How does a binder cover a surface that mixes greasy side chains with polar and charged ones? It must bury the nonpolar parts closely without stranding polar groups that would otherwise bond to water. That is the problem posed by this site on a RidA family protein from Bacteroidota, where helix, strand and loop meet.

Target sequence: MSDQINYINPEGLFKSPAFSQAVTVQGKGKTIYIGGQNAADAEAKLVGCDDIGKQTEQAMKNIQLILEACGAGFQHLVKMTIFMVDGQDVMKGFEASQKFLGQSKNPPAVSVVKVAALGRPEYLVEIEGIAFLPE

The binder is a nanobody, which starts as: QVQLVESGGGLVQPGGSLRLSCAASGFTFSLATMNWYRQVPGQGLEWVTSIGGGGNTYYADSVKGRFTVSRDNPKSTVSLQMNSLKPEDTGVYYCMAHLAWGLLWEHWGQGTQVTVSS

This is the structural model for those sequences.
């Protein structure tokens, strides 16, 4: 049964087609906790120096590889958290991510945070997530 | 430079209609969620409606069935058709754009006045 995932947008909160206020997951399945991804390739080398768009693209490619290794896809994301270094062009980062996410009828819950710095000073973005693959 | 310009406000009698428009520039319009808010005299800012890049719409209960939001992505415009207007709909109506990445990227227009009075 595929009614294990519910997208919750309560009456008393701001409503947007861009994100859900909460997502509930119930029943049997695989919960996937995706560690924070930066613009590091398989050899831990930076991709996209000083370029928030290229760095976001690489972080999303890394998430795609993780999801695929778990038998899942971006449609299984229920939570997404983005950490972005303050001063970066948010639209450039967002545009790059849309190659992977598209527009969803059932968007995940989303947190976005401006930060002073990430684990390496050259990293401009870090993206983590939670996915759920029913049964 | 991001710019949002509202138009179409005015004075209208109760039961009447108005159509507001918001012209957008300086960003990839189809990627943004577009919103209408209103500032009611003596009260805070109130969310009215939202429309996603793909056309999905949401409405505040106070305007459901009376207001219709639409967008024209090629022309980078969002419109608000307001029917069966009531005195409590009086206020300054603002167009606002944001992304699925929360409010780290949000931009507001200057507003257009709607007055519903006999």

All structures and binding outcomes here come from calculation, and none has been checked by experiment. Residues are numbered sequentially along each chain, not by an antibody scheme.

On the target, a helix carries Val90, Met91, Phe94, Glu95 and Gln98, strands supply Ile82, Met84 and Val112, and a loop runs from Phe14 to Phe19. Each mutant is made from, and compared with, the best design so far, called the parent sequence.

What does L99I do in the binder's CDR3?

Prediction: Predicted affinity is about the same, and the parent sequence stays. Leu99 rests against Met91 and Phe94 of the target helix. Isoleucine, equal in size but branched nearer the backbone, keeps only Phe94. Framework Trp47 also loses contact with target Lys15, at no evident cost.

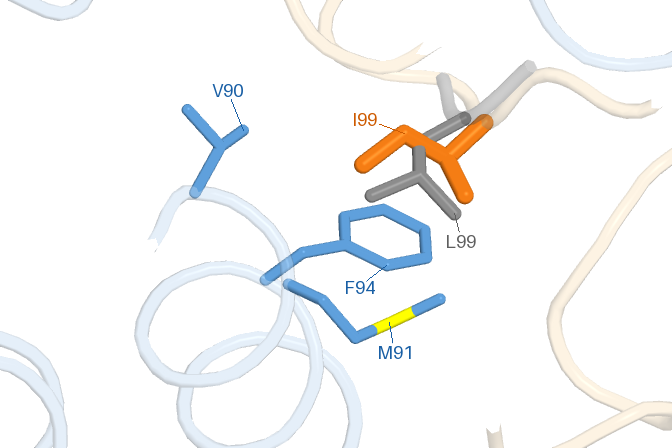
L99I beside target Val90, Met91 and Phe94, with the old side chain in gray, the new one in orange and the target's residues in blue. These views use one predicted model apiece and draw its polar contacts as dashes; the text follows the consensus of the predictions, so the two can differ.

How does N56S in CDR2 fare?

Prediction: The change is predicted to be harmless but brings no gain, and it is not kept. Asn56 only grazes target Pro17 and Lys105, and the shorter serine grazes Pro17 alone. Binder Trp47 again leaves target Lys15. So peripheral a polar side chain probably has little to lose.

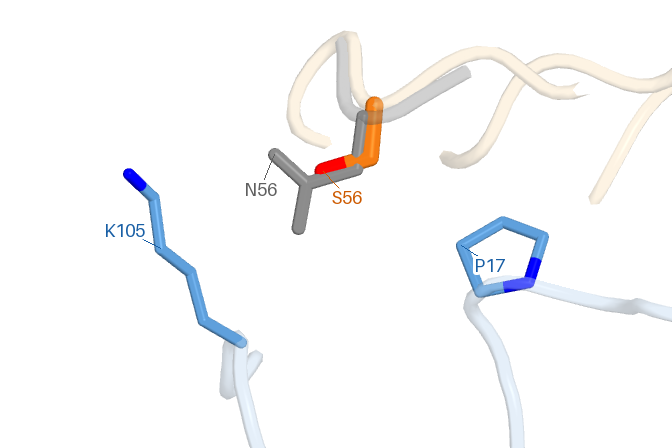
N56S with target Pro17 and Lys105.

What happens with A32V + T33V + L99I, spanning CDR1 and CDR3?

Prediction: This mutant is predicted to bind better and becomes the parent sequence. Val32 just reaches target Met91, whereas alanine has no steady contact. Val33 keeps threonine's contact with target Pro17 and adds Ala18. Ile99 again holds target Phe94 and gives up Met91, while binder Phe27 and Trp47 lose target Met91 and Lys15, respectively.

Trading threonine's hydroxyl for a methyl plausibly suits the nonpolar proline and alanine. L99I alone is neutral, which points toward the valines, but neither is tested separately.

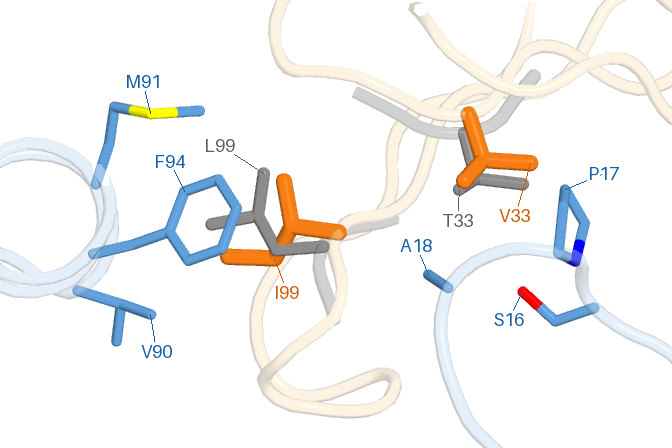
T33V + L99I with target Ser16, Pro17 and Ala18 in the loop and Val90, Met91 and Phe94 in the helix.

What is the effect of W101L in CDR3?

Prediction: The modelled interface deteriorates sharply, and the change is dropped. Trp101 lies against target Thr56, Ile82, Met84, Gly93, Phe94, Ser97 and Val112, bridging helices and strands. Leucine retains only Ile82, Phe94 and Val112. Hydrophobicity alone is apparently not enough: the broad indole ring seems to fill a space that leucine leaves partly empty.

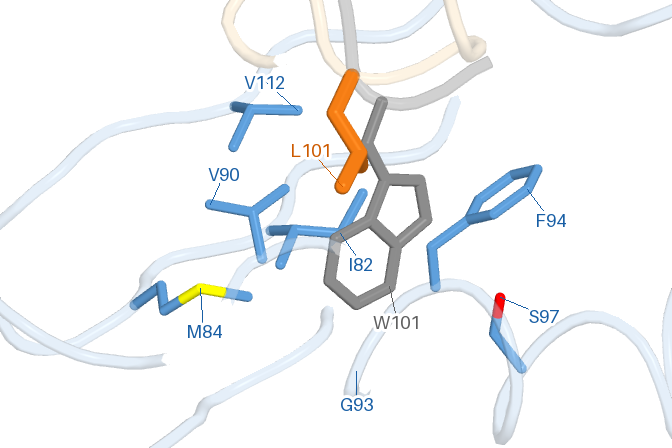
W101L among target residues including Ile82, Met84, Phe94, Ser97 and Val112.

How does the interface respond to H98W, also in CDR3?

Prediction: The mutant is strongly disfavored by the calculation, so histidine stays. His98 touches target Phe14 and hydrogen-bonds to Ser16. Tryptophan meets Phe14 and Phe19 but loses that bond, and binder Trp47 gains a contact with Phe14. The added aromatic contacts do not compensate, perhaps because the bulky ring fits this loop poorly. The lost bond may also contribute.

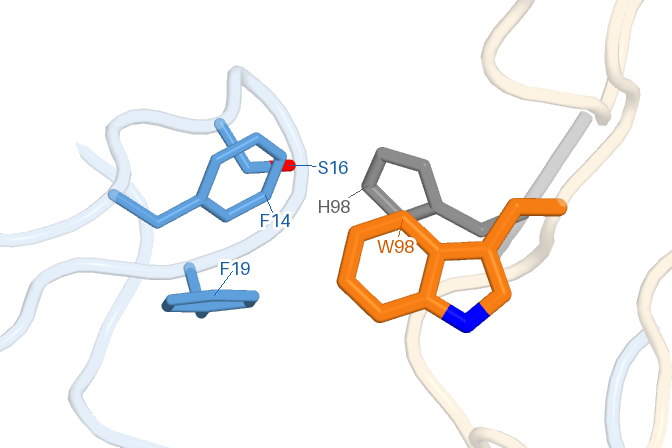
H98W with target Phe14, Ser16 and Phe19.

What comes of G54A + N56T + H98S?

Prediction: The calculation finds little difference, and the parent sequence stands. Ser98 has no steady contact, giving up both target Phe14 and the bond to Ser16. In CDR2, Ala54 brushes target Lys105 as well as Gln103, and Thr56 sits more firmly on Pro17 than asparagine does. Binder Trp47 gains target Phe14, binder Tyr58 gains target Ser16, and binder Trp101 trades target Thr56 for Val90.

Either the histidine's contacts are dispensable or the other changes offset their loss. In both cases, bulk looks a likelier explanation for H98W than the missing bond alone.

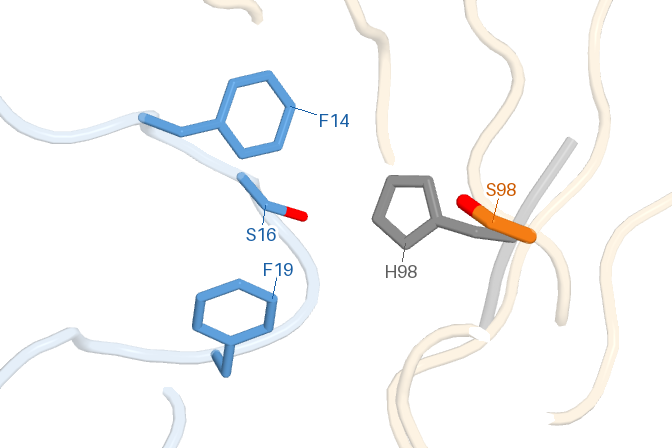
H98S with target Phe14, Ser16 and Phe19.

What does L104A do in CDR3?

Prediction: Predicted affinity is higher, and Ala104 joins the parent sequence. Leucine contacts target Val112 and Lys114, while alanine keeps only Val112. Elsewhere, binder Val33 loses target Ala18, and binder Asp61 no longer lies near the like-charged target Glu11. Removing a greasy group from beside a lysine may help, as may the eased repulsion, though the contacts do not settle the cause.

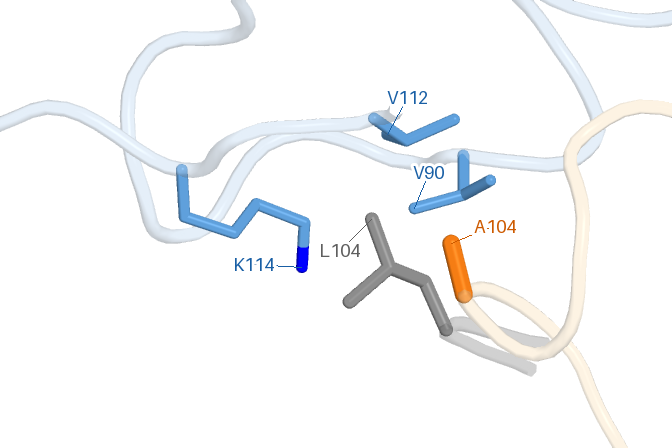
L104A with target Val90, Val112 and Lys114.

What about G53K in CDR2?

Prediction: The mutant is predicted to bind about as well and is not carried forward. Gly53 skims target Gln103, whereas lysine forms a hydrogen bond with Gln98. A surface bond like this competes with water and restrains a flexible side chain, which may cancel its benefit.

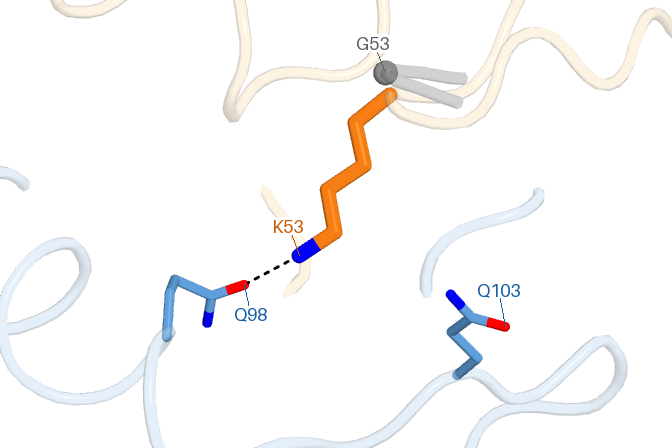
G53K with target Gln98 and Gln103.

How does L31M + G54Y + N56D fare across CDR1 and CDR2?

Prediction: The combination is predicted to be harmful and is set aside. Met31 touches target Glu95 and Gln98 just as leucine does, and Asp56 stays at the edge of Pro17. Tyr54 leans on target Gln103 but lacks the backbone hydrogen bond that Gly54 makes to it in this parent sequence. That loss, the new negative charge or methionine's flexibility could be responsible, and the mutant cannot distinguish them.

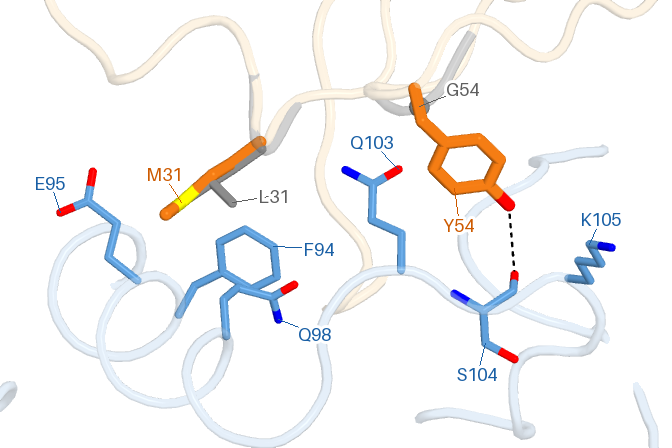
L31M + G54Y with target residues including Glu95, Gln98 and Gln103.

What follows from G54N?

Prediction: The modelled interface is of much the same quality, and glycine stays. Asn54 preserves the backbone bond to target Gln103 and also rests against that residue, while binder Gly53 gains its own backbone bond to it. Extra contact along this polar loop appears to be worth little.

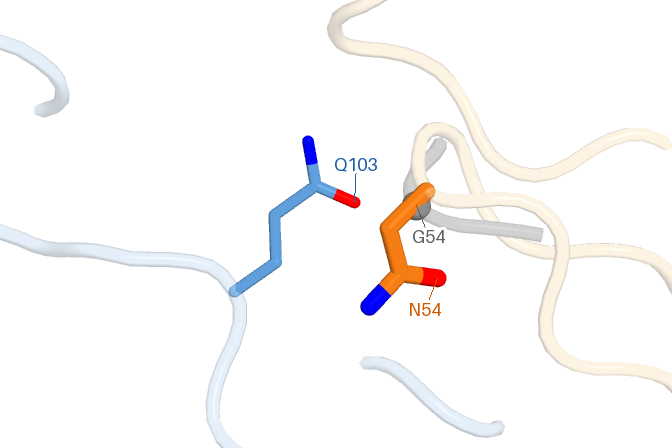
G54N beside target Gln103.

What is the effect of Y58L in CDR2?

Prediction: The change is favored by the calculation and enters the parent sequence. At this stage Tyr58 contacts only target Pro17, whereas leucine lies along Lys15, Ser16 and Pro17. A compact, branched side chain may follow this loop more closely than a flat ring. Tyrosine reaches the same residues in the starting design, so the advantage probably lies in how well they fit together.

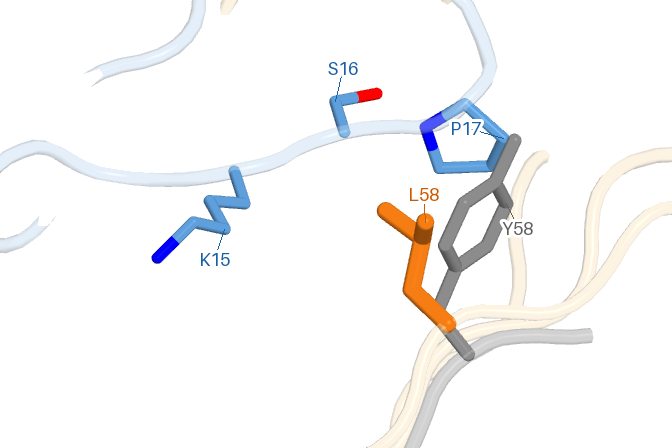
Y58L with target Lys15, Ser16 and Pro17.

What happens with H98Y in CDR3?

Prediction: Predicted affinity is lower, and His98 is retained. Like histidine, tyrosine touches target Phe14 and Ser16 and hydrogen-bonds to Ser16. However, binder Leu58 loses target Pro17, and binder Leu103 loses target Phe14. The larger ring seems to disturb how its neighbors meet the loop, which agrees with a size limit at this position even when the bond survives.

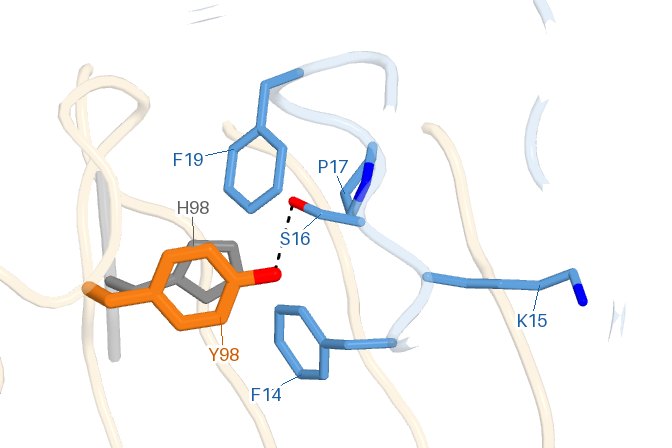
H98Y with target Phe14, Lys15, Ser16, Pro17 and Phe19.

How does N56S behave in the current parent sequence?

Prediction: It is again neutral in the calculation and is not adopted. Asparagine and serine both make only glancing contact with target Pro17. The same result in two backgrounds suggests that this side chain contributes little.

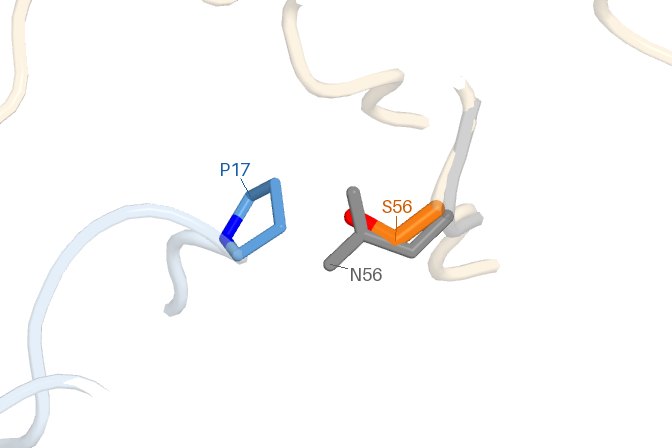
N56S beside target Pro17.

What does G102P do in CDR3?

Prediction: Predicted binding hardly moves, so the parent sequence is unchanged. Gly102 lies at the fringe of target Phe19, while proline settles against Phe19 and Val110. Next door, binder Trp101 loses target Ser97. The new nonpolar contact may be offset by a small shift of the tryptophan as the backbone stiffens.

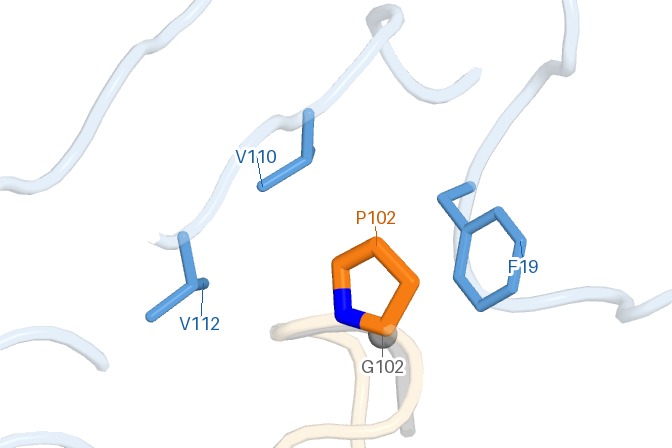
G102P with target Phe19, Val110 and Val112.

How does the interface respond to I99F in CDR3?

Prediction: The mutant is predicted to bind worse, and isoleucine stays. Phenylalanine extends the contact from target Phe94 to Val90 and Met91, and binder Gly53 gains a backbone bond to target Gln103. Yet binder His98, Trp101 and Ala104 lose close packing with target Ser16, Met84 and Val112, respectively. The ring plausibly wins its own contacts by displacing the rest of CDR3.

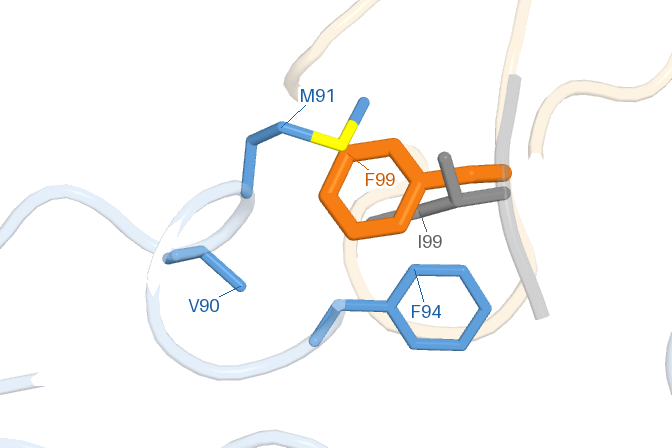
I99F with target Val90, Met91 and Phe94.

The best design overall is the Y58L mutant, which carries A32V + T33V + Y58L + L99I + L104A. It is predicted to bind far better than the starting nanobody, and its interface is modelled with confidence.

Final sequence: QVQLVESGGGLVQPGGSLRLSCAASGFTFSLVVMNWYRQVPGQGLEWVTSIGGGGNTLYADSVKGRFTVSRDNPKSTVSLQMNSLKPEDTGVYYCMAHIAWGLAWEHWGQGTQVTVSS

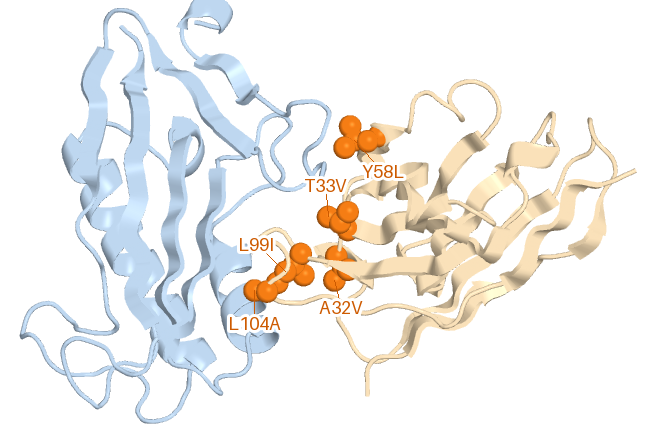
The whole final complex, with the target in pale blue, the binder in pale orange and the side chains that differ from the start as orange spheres.

What, then, does this target want from a binder?

The predictions favor a hydrophobic CDR3 centered on Trp101, whose large ring spans target Ile82, Met84, Gly93, Phe94, Ser97 and Val112. Around it they favor modest side chains: isoleucine or leucine at binder position 99 against target Phe94, and alanine at 104 against target Val112. Binder Ala100, on target Ala18 and Phe94, and binder Trp105, on target Met91, complete this patch. In CDR1, Thr28 hydrogen-bonds to target Glu95, and Leu31 covers Glu95 and Gln98. These supporting positions are not varied individually.

Along the target loop, the predictions favor leucine at binder position 58 beside Lys15 to Pro17. They also favor valine at 33 beside Pro17 and Ala18, at least in company with Val32 and Ile99. Histidine suits position 98, where it meets target Phe14 and Ser16, with binder Met96 and Leu103 also touching Phe14.

The calculation argues against shrinking Trp101 to leucine and against larger rings at 98 or 99, while changes at 53, 54 and 56 bring no predicted gain. Above all, it favors side chains sized so that their neighbors stay seated, since added contact at one position often comes with losses at another.